Q: The target is an HTH luxR-type domain-containing protein from Odoribacteraceae: MNDSEKNRNQEICNLLRSGNQKGMELLFDAYYKPLVVWADTFLRDVNMAEDVVQDFFFSIWNNKVYLNFFPSTLASFLYVSVRNRCLNRMDKQDVFHHAVDLDHVDLAFEEYNENHDAIVSKVLDEIALLPERSRDVVNGVFVEGLKYREVAERYGISVSTVKTLLGLSVKKLRERMNEELFAGFLLFFCTRK

The starting design is an 81-residue minibinder: SRRERLRRRLDRAFLEAFRRYRDAGNPRLADPENIGFLRKLMEPNFRRIARWAEENGDFSEEERFDLAMALFDKLLRRLAR

A model of the two together, with the target as the first chain:
């Protein structure tokens, strides 16, 4: 993340913390299109991708999810949350665009909610507290979905080192997290694909 | 253009319906900063409806407006909870 993106995320978070809803407009302007592209890689349907992302932004605003935002984790939170919503939708096979039934769409979105967003945010906060090398490896594997070899190549370390750092990091996360939060880590970061 | 006229009509109707829910006492809608965000949030839906209606050719301008208002009304009902 470059300095321009860090400054933008800082401004968004500052506005939202102060109760200035202009922060939601800036958030939308910065992330709507990239998140739709991201959602489309899972859903292979741009209209459905827009619907997922639109409902996500509505949920952030309506349920005040932004109170959990931090500049350093904001992007990861948004991308992980959208991925989880896409995966949940694929499992249910509920499709807003394929059905003109607006009641059906509402039911689909209510299964993934702001409580899950809060868990994702708290897990990312705990990952951010890890030592730098451990944090890099955990983010690569569990947030970005990279294979161990890809993480090893990115950071110039061995696959054996990646495995060691992951094991230590997961143990530390388990020690710091209560039962619910660690289950959320497993469910939302360590699942399929 | 027809697309621009439809969008302007939808914007006016959106603001009118938003005002009705505000006047009914929803505190989230009393802050004018929320109007800007909610308008941006609905803009992709307005564009998709306009494009879909153009491609199909079977919908009158009034029918396109009614569909867009139905989607907006579902959003407002969520706000009223």

How does it sit?

A: The binder's second helix lays Phe37, Leu41 and Pro44 on a target patch that includes Met24, Phe28, Tyr32, Phe57, Phe58 and Trp61. Its third helix also meets target Phe58, and binder Lys40, Arg48 and Arg78 pair with acidic side chains nearby. All structures and outcomes here are model predictions, untested by experiment.

Q: What happens when binder lysine 74 goes to valine and arginine 78 to leucine?

A: Predicted affinity falls. Lys74 lay against target Leu102, while Arg78 paired with Asp55 and rested on Phe58. The variant has no reliable placement, perhaps because it gives up two positive charges beside an acidic surface.

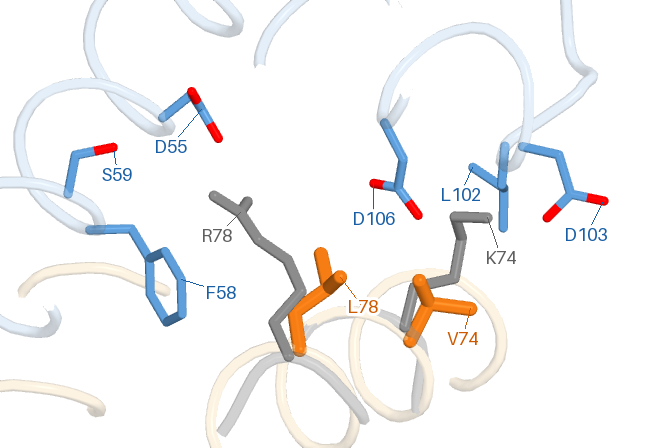
Lysine 74 to valine and arginine 78 to leucine on the earlier pose, with old side chains gray, new ones orange, and target residues including Asp55, Phe58 and Leu102 blue. The close-ups each come from a single predicted structure, whose polar contacts are dashed; the text goes by what most predictions agree on, which may be fewer bonds.

Q: And phenylalanine 37 to tyrosine, asparagine 45 to glutamine and leucine 75 to isoleucine?

A: This underperforms in silico, with no trustworthy pose. Phe37 sat among the target's Met24, Phe28, Phe57 and Trp61, Asn45 hydrogen-bonded to Gln54, and Leu75 touched Phe58. A hydroxyl may suit that hydrophobic pocket poorly, but the three effects cannot be separated.

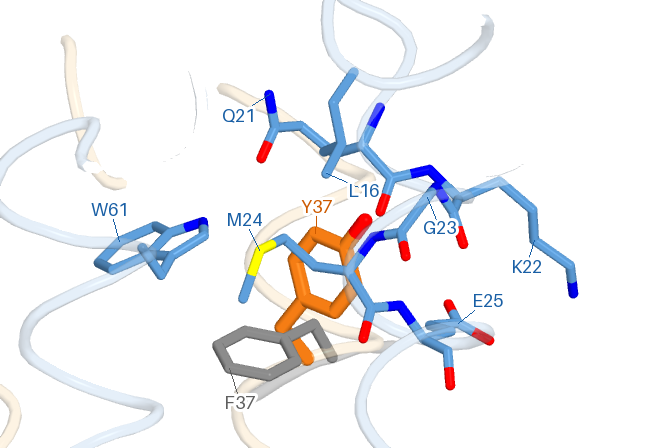
Phenylalanine 37 to tyrosine on the earlier pose, near target Met24 and Trp61.

Q: What about asparagine 34 to histidine with lysine 40 to tyrosine?

A: The pair comes out behind in the prediction, and its position is uncertain. Asn34 hydrogen-bonded to target Trp61, and Lys40 formed a salt bridge with target Asp29 that tyrosine cannot make. The starting design remains the baseline.

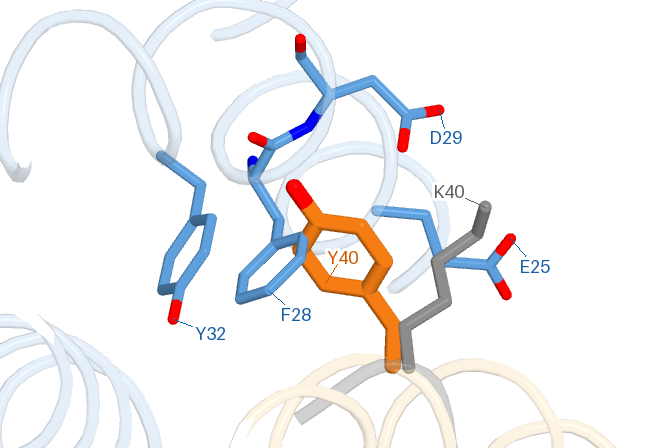
Lysine 40 to tyrosine on the earlier pose, near target Glu25, Phe28 and Asp29.

Q: Glutamate 33 to glutamine, with leucine 71 to arginine?

A: Predicted affinity rises, and this becomes the baseline. Gln33 only grazes target Gln21 but removes a negative charge near target Glu25. Leu71 had no stable contact, whereas Arg71 pairs with target Asp51 and hydrogen-bonds to Gln54. Both substitutions plausibly suit this acidic face.

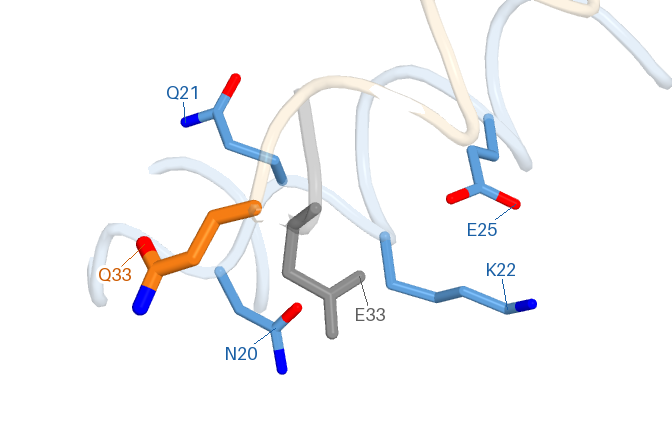
Glutamate 33 to glutamine, near target Gln21 and Glu25.

Q: How about leucine 38 to valine, leucine 75 to valine and leucine 79 to glycine?

A: The modelled interface deteriorates. Position 38 loses target Trp61, while 75 and 79 now only brush Phe58. The smaller residues probably cannot reach far enough to cover these rings.

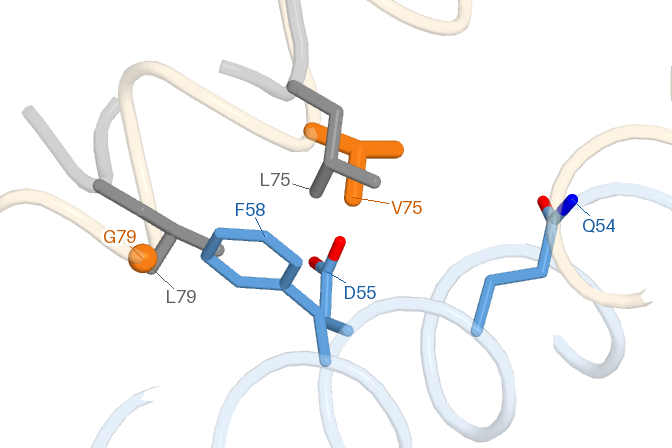
Leucine 75 to valine and leucine 79 to glycine, near target Gln54, Asp55 and Phe58.

Q: Phenylalanine 37 to tryptophan, arginine 48 to glutamine and leucine 75 to tyrosine?

A: The variant outperforms the baseline in silico and replaces it. Trp37 meets the same four pocket residues with a larger ring. Gln48 trades salt bridges to target Glu50 and Asp51 for a hydrogen bond to Glu50. Tyr75 keeps leucine's packing on target Gln54 and Phe58 and adds hydrogen bonds to Gln54 and Asp55. Binder Lys74 now pairs with Asp55 in place of Arg78, and binder Arg77 with Asp103. No single substitution can be credited.

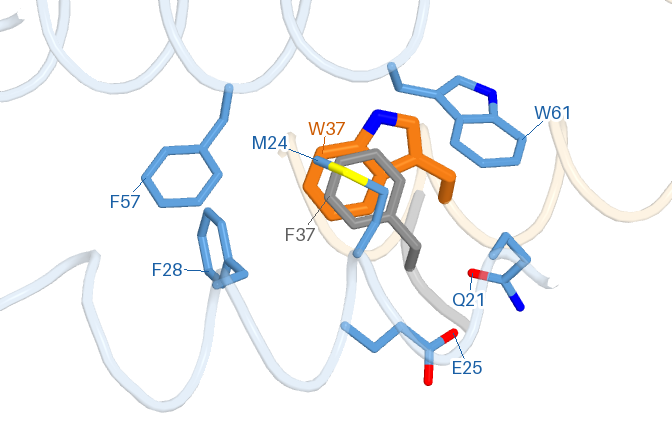
Phenylalanine 37 to tryptophan, among target Met24, Phe28, Phe57 and Trp61.

Q: What of leucine 38 to glutamate with tyrosine 75 to asparagine?

A: Predicted affinity falls sharply, and no dependable pose emerges. Both original residues lay against target Phe58, which a carboxylate and a short amide would likely cover poorly.

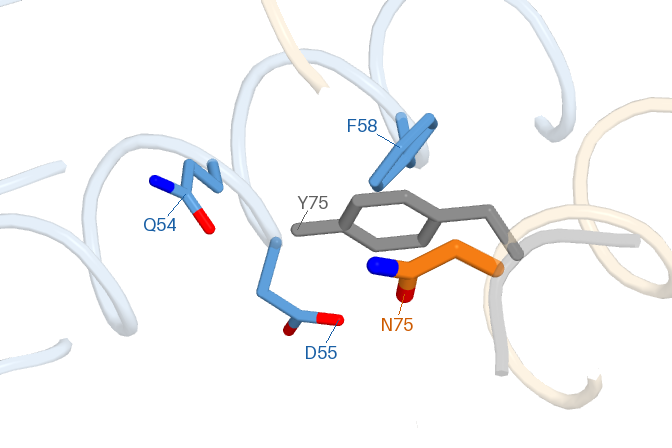
Tyrosine 75 to asparagine, near target Gln54, Asp55 and Phe58.

Q: Methionine 42 to glutamate, with tyrosine 75 to phenylalanine?

A: This comes out far behind in the prediction, with its placement unresolved. Phenylalanine lacks the hydroxyl for hydrogen bonding around target Gln54 and Asp55. Met42 only skimmed Gln54, but a negative charge there may also be unwelcome.

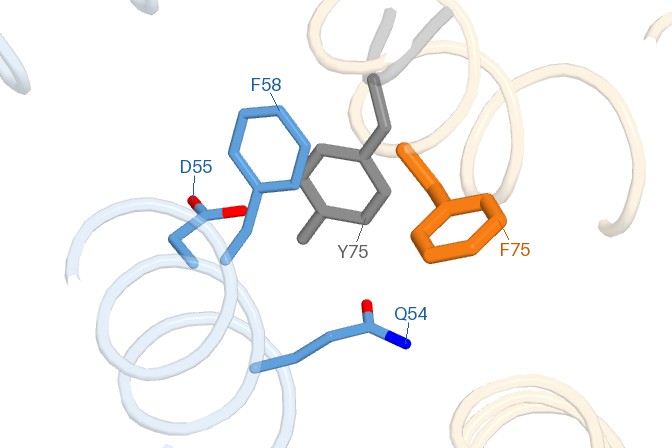
Tyrosine 75 to phenylalanine on the earlier pose, near target Gln54, Asp55 and Phe58.

Q: And leucine 41 to aspartate with arginine 81 to lysine?

A: It underperforms heavily in silico and lacks a credible pose. Leu41 nestled against target Phe28, Gln54 and Phe58, while Arg81 touched target Leu107. Burying a charge between aromatic rings seems the likelier problem.

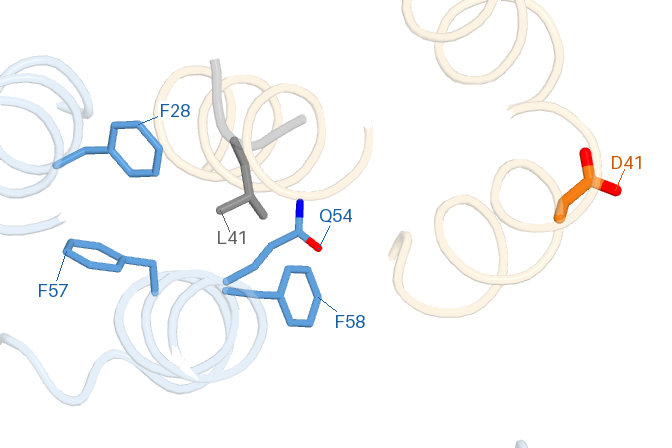
Leucine 41 to aspartate on the earlier pose, among target Phe28, Gln54, Phe57 and Phe58.

Q: Tryptophan 37 to phenylalanine, arginine 71 to lysine and tyrosine 75 to phenylalanine?

A: The modelled interface deteriorates greatly. Phe37 retains the pocket contacts. Lys71 keeps only the salt bridge to target Asp51, whereas arginine also engaged Gln54, Asp55 and the Asp51 backbone. Phe75 holds only target Phe58, and binder Lys74 loses its salt bridges. These conservative substitutions appear to unravel a polar network.

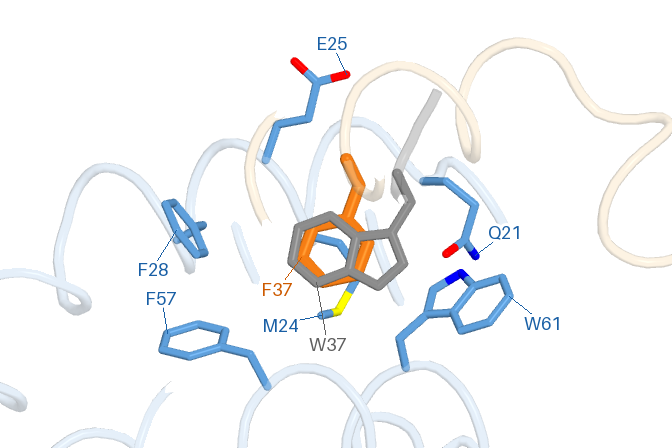
Tryptophan 37 to phenylalanine, among target Met24, Phe28, Phe57 and Trp61.

Q: What about arginine 28 to tyrosine with arginine 71 to glutamine?

A: There is a large fall in predicted affinity. Tyr28, in a binder loop, loses arginine's hydrogen bond to target Asn62. Gln71 still bonds to target Gln54 but cannot form the salt bridges to Asp51 and Asp55, and binder Tyr75 loses part of its hold on Asp55.

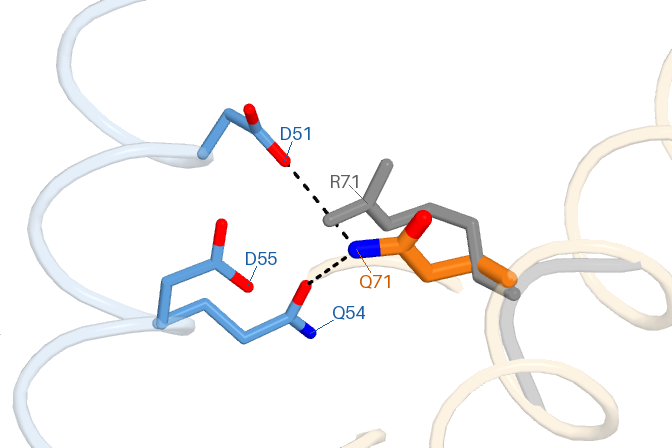
Arginine 71 to glutamine, with the old binder laid onto the new pose, near target Asp51, Gln54 and Asp55.

Q: Arginine 71 to aspartate, with arginine 78 to lysine?

A: The variant comes out well behind in the prediction. Asp71 makes no lasting contact, probably repelled by the target aspartates that arginine paired with. Lys78 stays on target Phe58 but loses Glu110 and the salt bridge to Glu114.

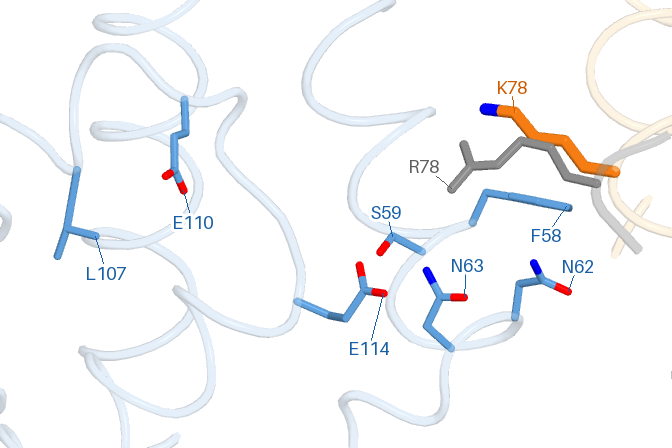
Arginine 78 to lysine, near target Phe58, Glu110 and Glu114.

Q: Asparagine 56 to aspartate, with glycine 57 to proline?

A: The modelled interface improves, making this the baseline. Neither binder loop position touches the target steadily, before or after, and binder Arg78 merely shifts from target Glu110 to Asp106. The contacts do not explain the gain, though proline might stiffen the loop.

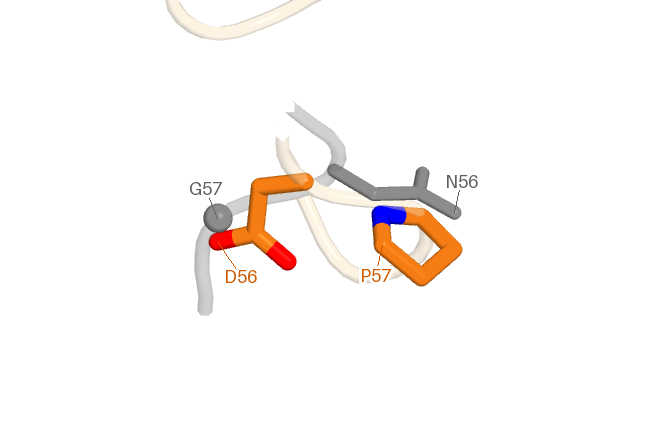
Asparagine 56 to aspartate and glycine 57 to proline, with no target residue close enough to draw.

Q: Leucine 41 to glycine, with leucine 79 to asparagine?

A: Predicted affinity falls steeply, and the pose becomes unreliable. Both leucines rested on target Phe58, and Leu41 also on Phe28. Glycine presumably leaves a gap and loosens the helix, while asparagine offers little hydrophobic surface.

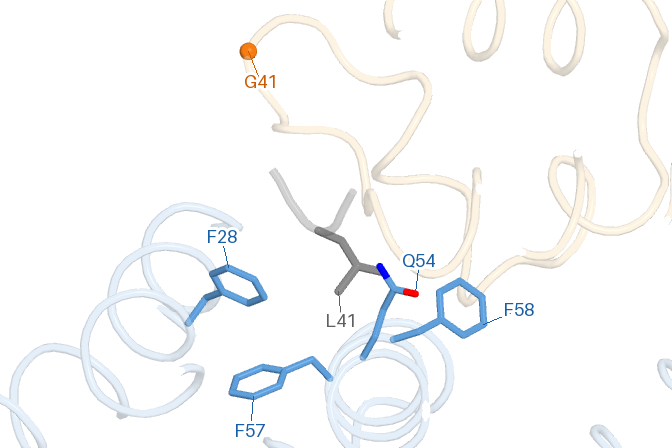
Leucine 41 to glycine on the earlier pose, among target Phe28, Gln54, Phe57 and Phe58.

Q: Asparagine 45 to valine, with lysine 74 to arginine?

A: This underperforms by a wide margin in silico. Val45 loses the hydrogen bond to target Gln54. Arg74 keeps the salt bridge to target Asp106 and touches Leu102, but lets go of Asp55. Binder Leu41 also slips off Phe28, and new contacts elsewhere apparently fail to compensate.

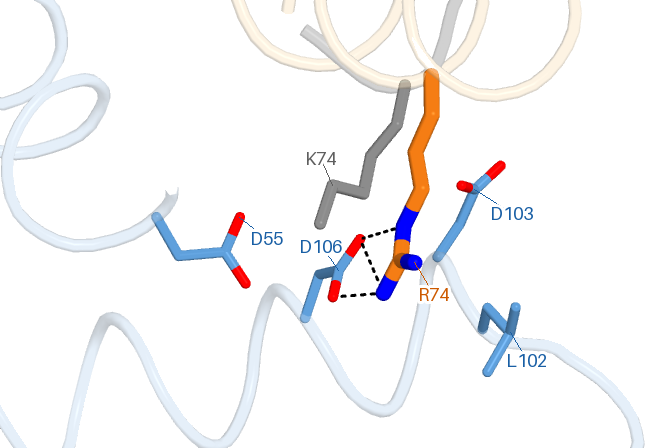
Lysine 74 to arginine, near target Asp55, Leu102, Asp103 and Asp106.

Q: Which design is best overall?

A: The one carrying Gln33, Trp37, Gln48, Asp56, Pro57, Arg71 and Tyr75. It comes out far ahead of the start in the prediction, with a confidently modelled interface: SRRERLRRRLDRAFLEAFRRYRDAGNPRLADPQNIGWLRKLMEPNFRQIARWAEEDPDFSEEERFDLAMARFDKYLRRLAR

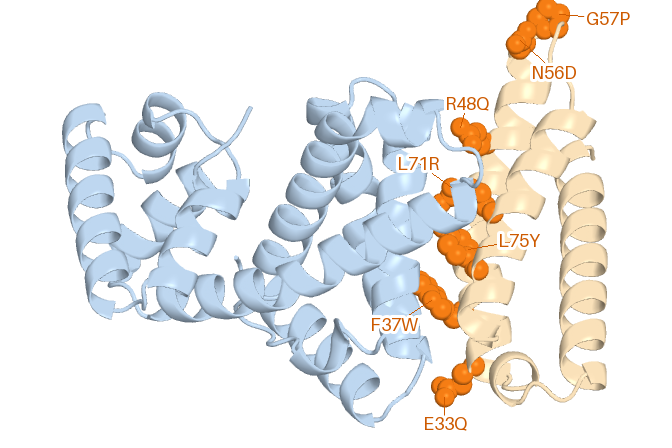
The final complex, with the target pale blue, the binder pale orange and side chains that differ from the start as orange spheres.

Q: What does this target want from a binder?

A: The predictions favor a hydrophobic center bordered by hydrogen bonds and positive charge, though the substitutions came in groups, so individual roles are inferred. On the binder, that means a large aromatic at 37 for the pocket of target Met24, Phe28, Phe57 and Trp61, and leucines at 38, 41 and 79 around target Phe58. Arginine at 71 and tyrosine at 75 suit the target's Asp51, Gln54 and Asp55, supported by binder Asn45 and Lys74. Binder Lys40 and Arg77 meet other aspartates, and a neutral residue at 33 avoids repelling target Glu25.

The predictions disfavor shrinking or charging the central leucines and placing acids against the acidic face. They also argue against treating lysine and arginine, or phenylalanine and tyrosine, as interchangeable around target Asp55.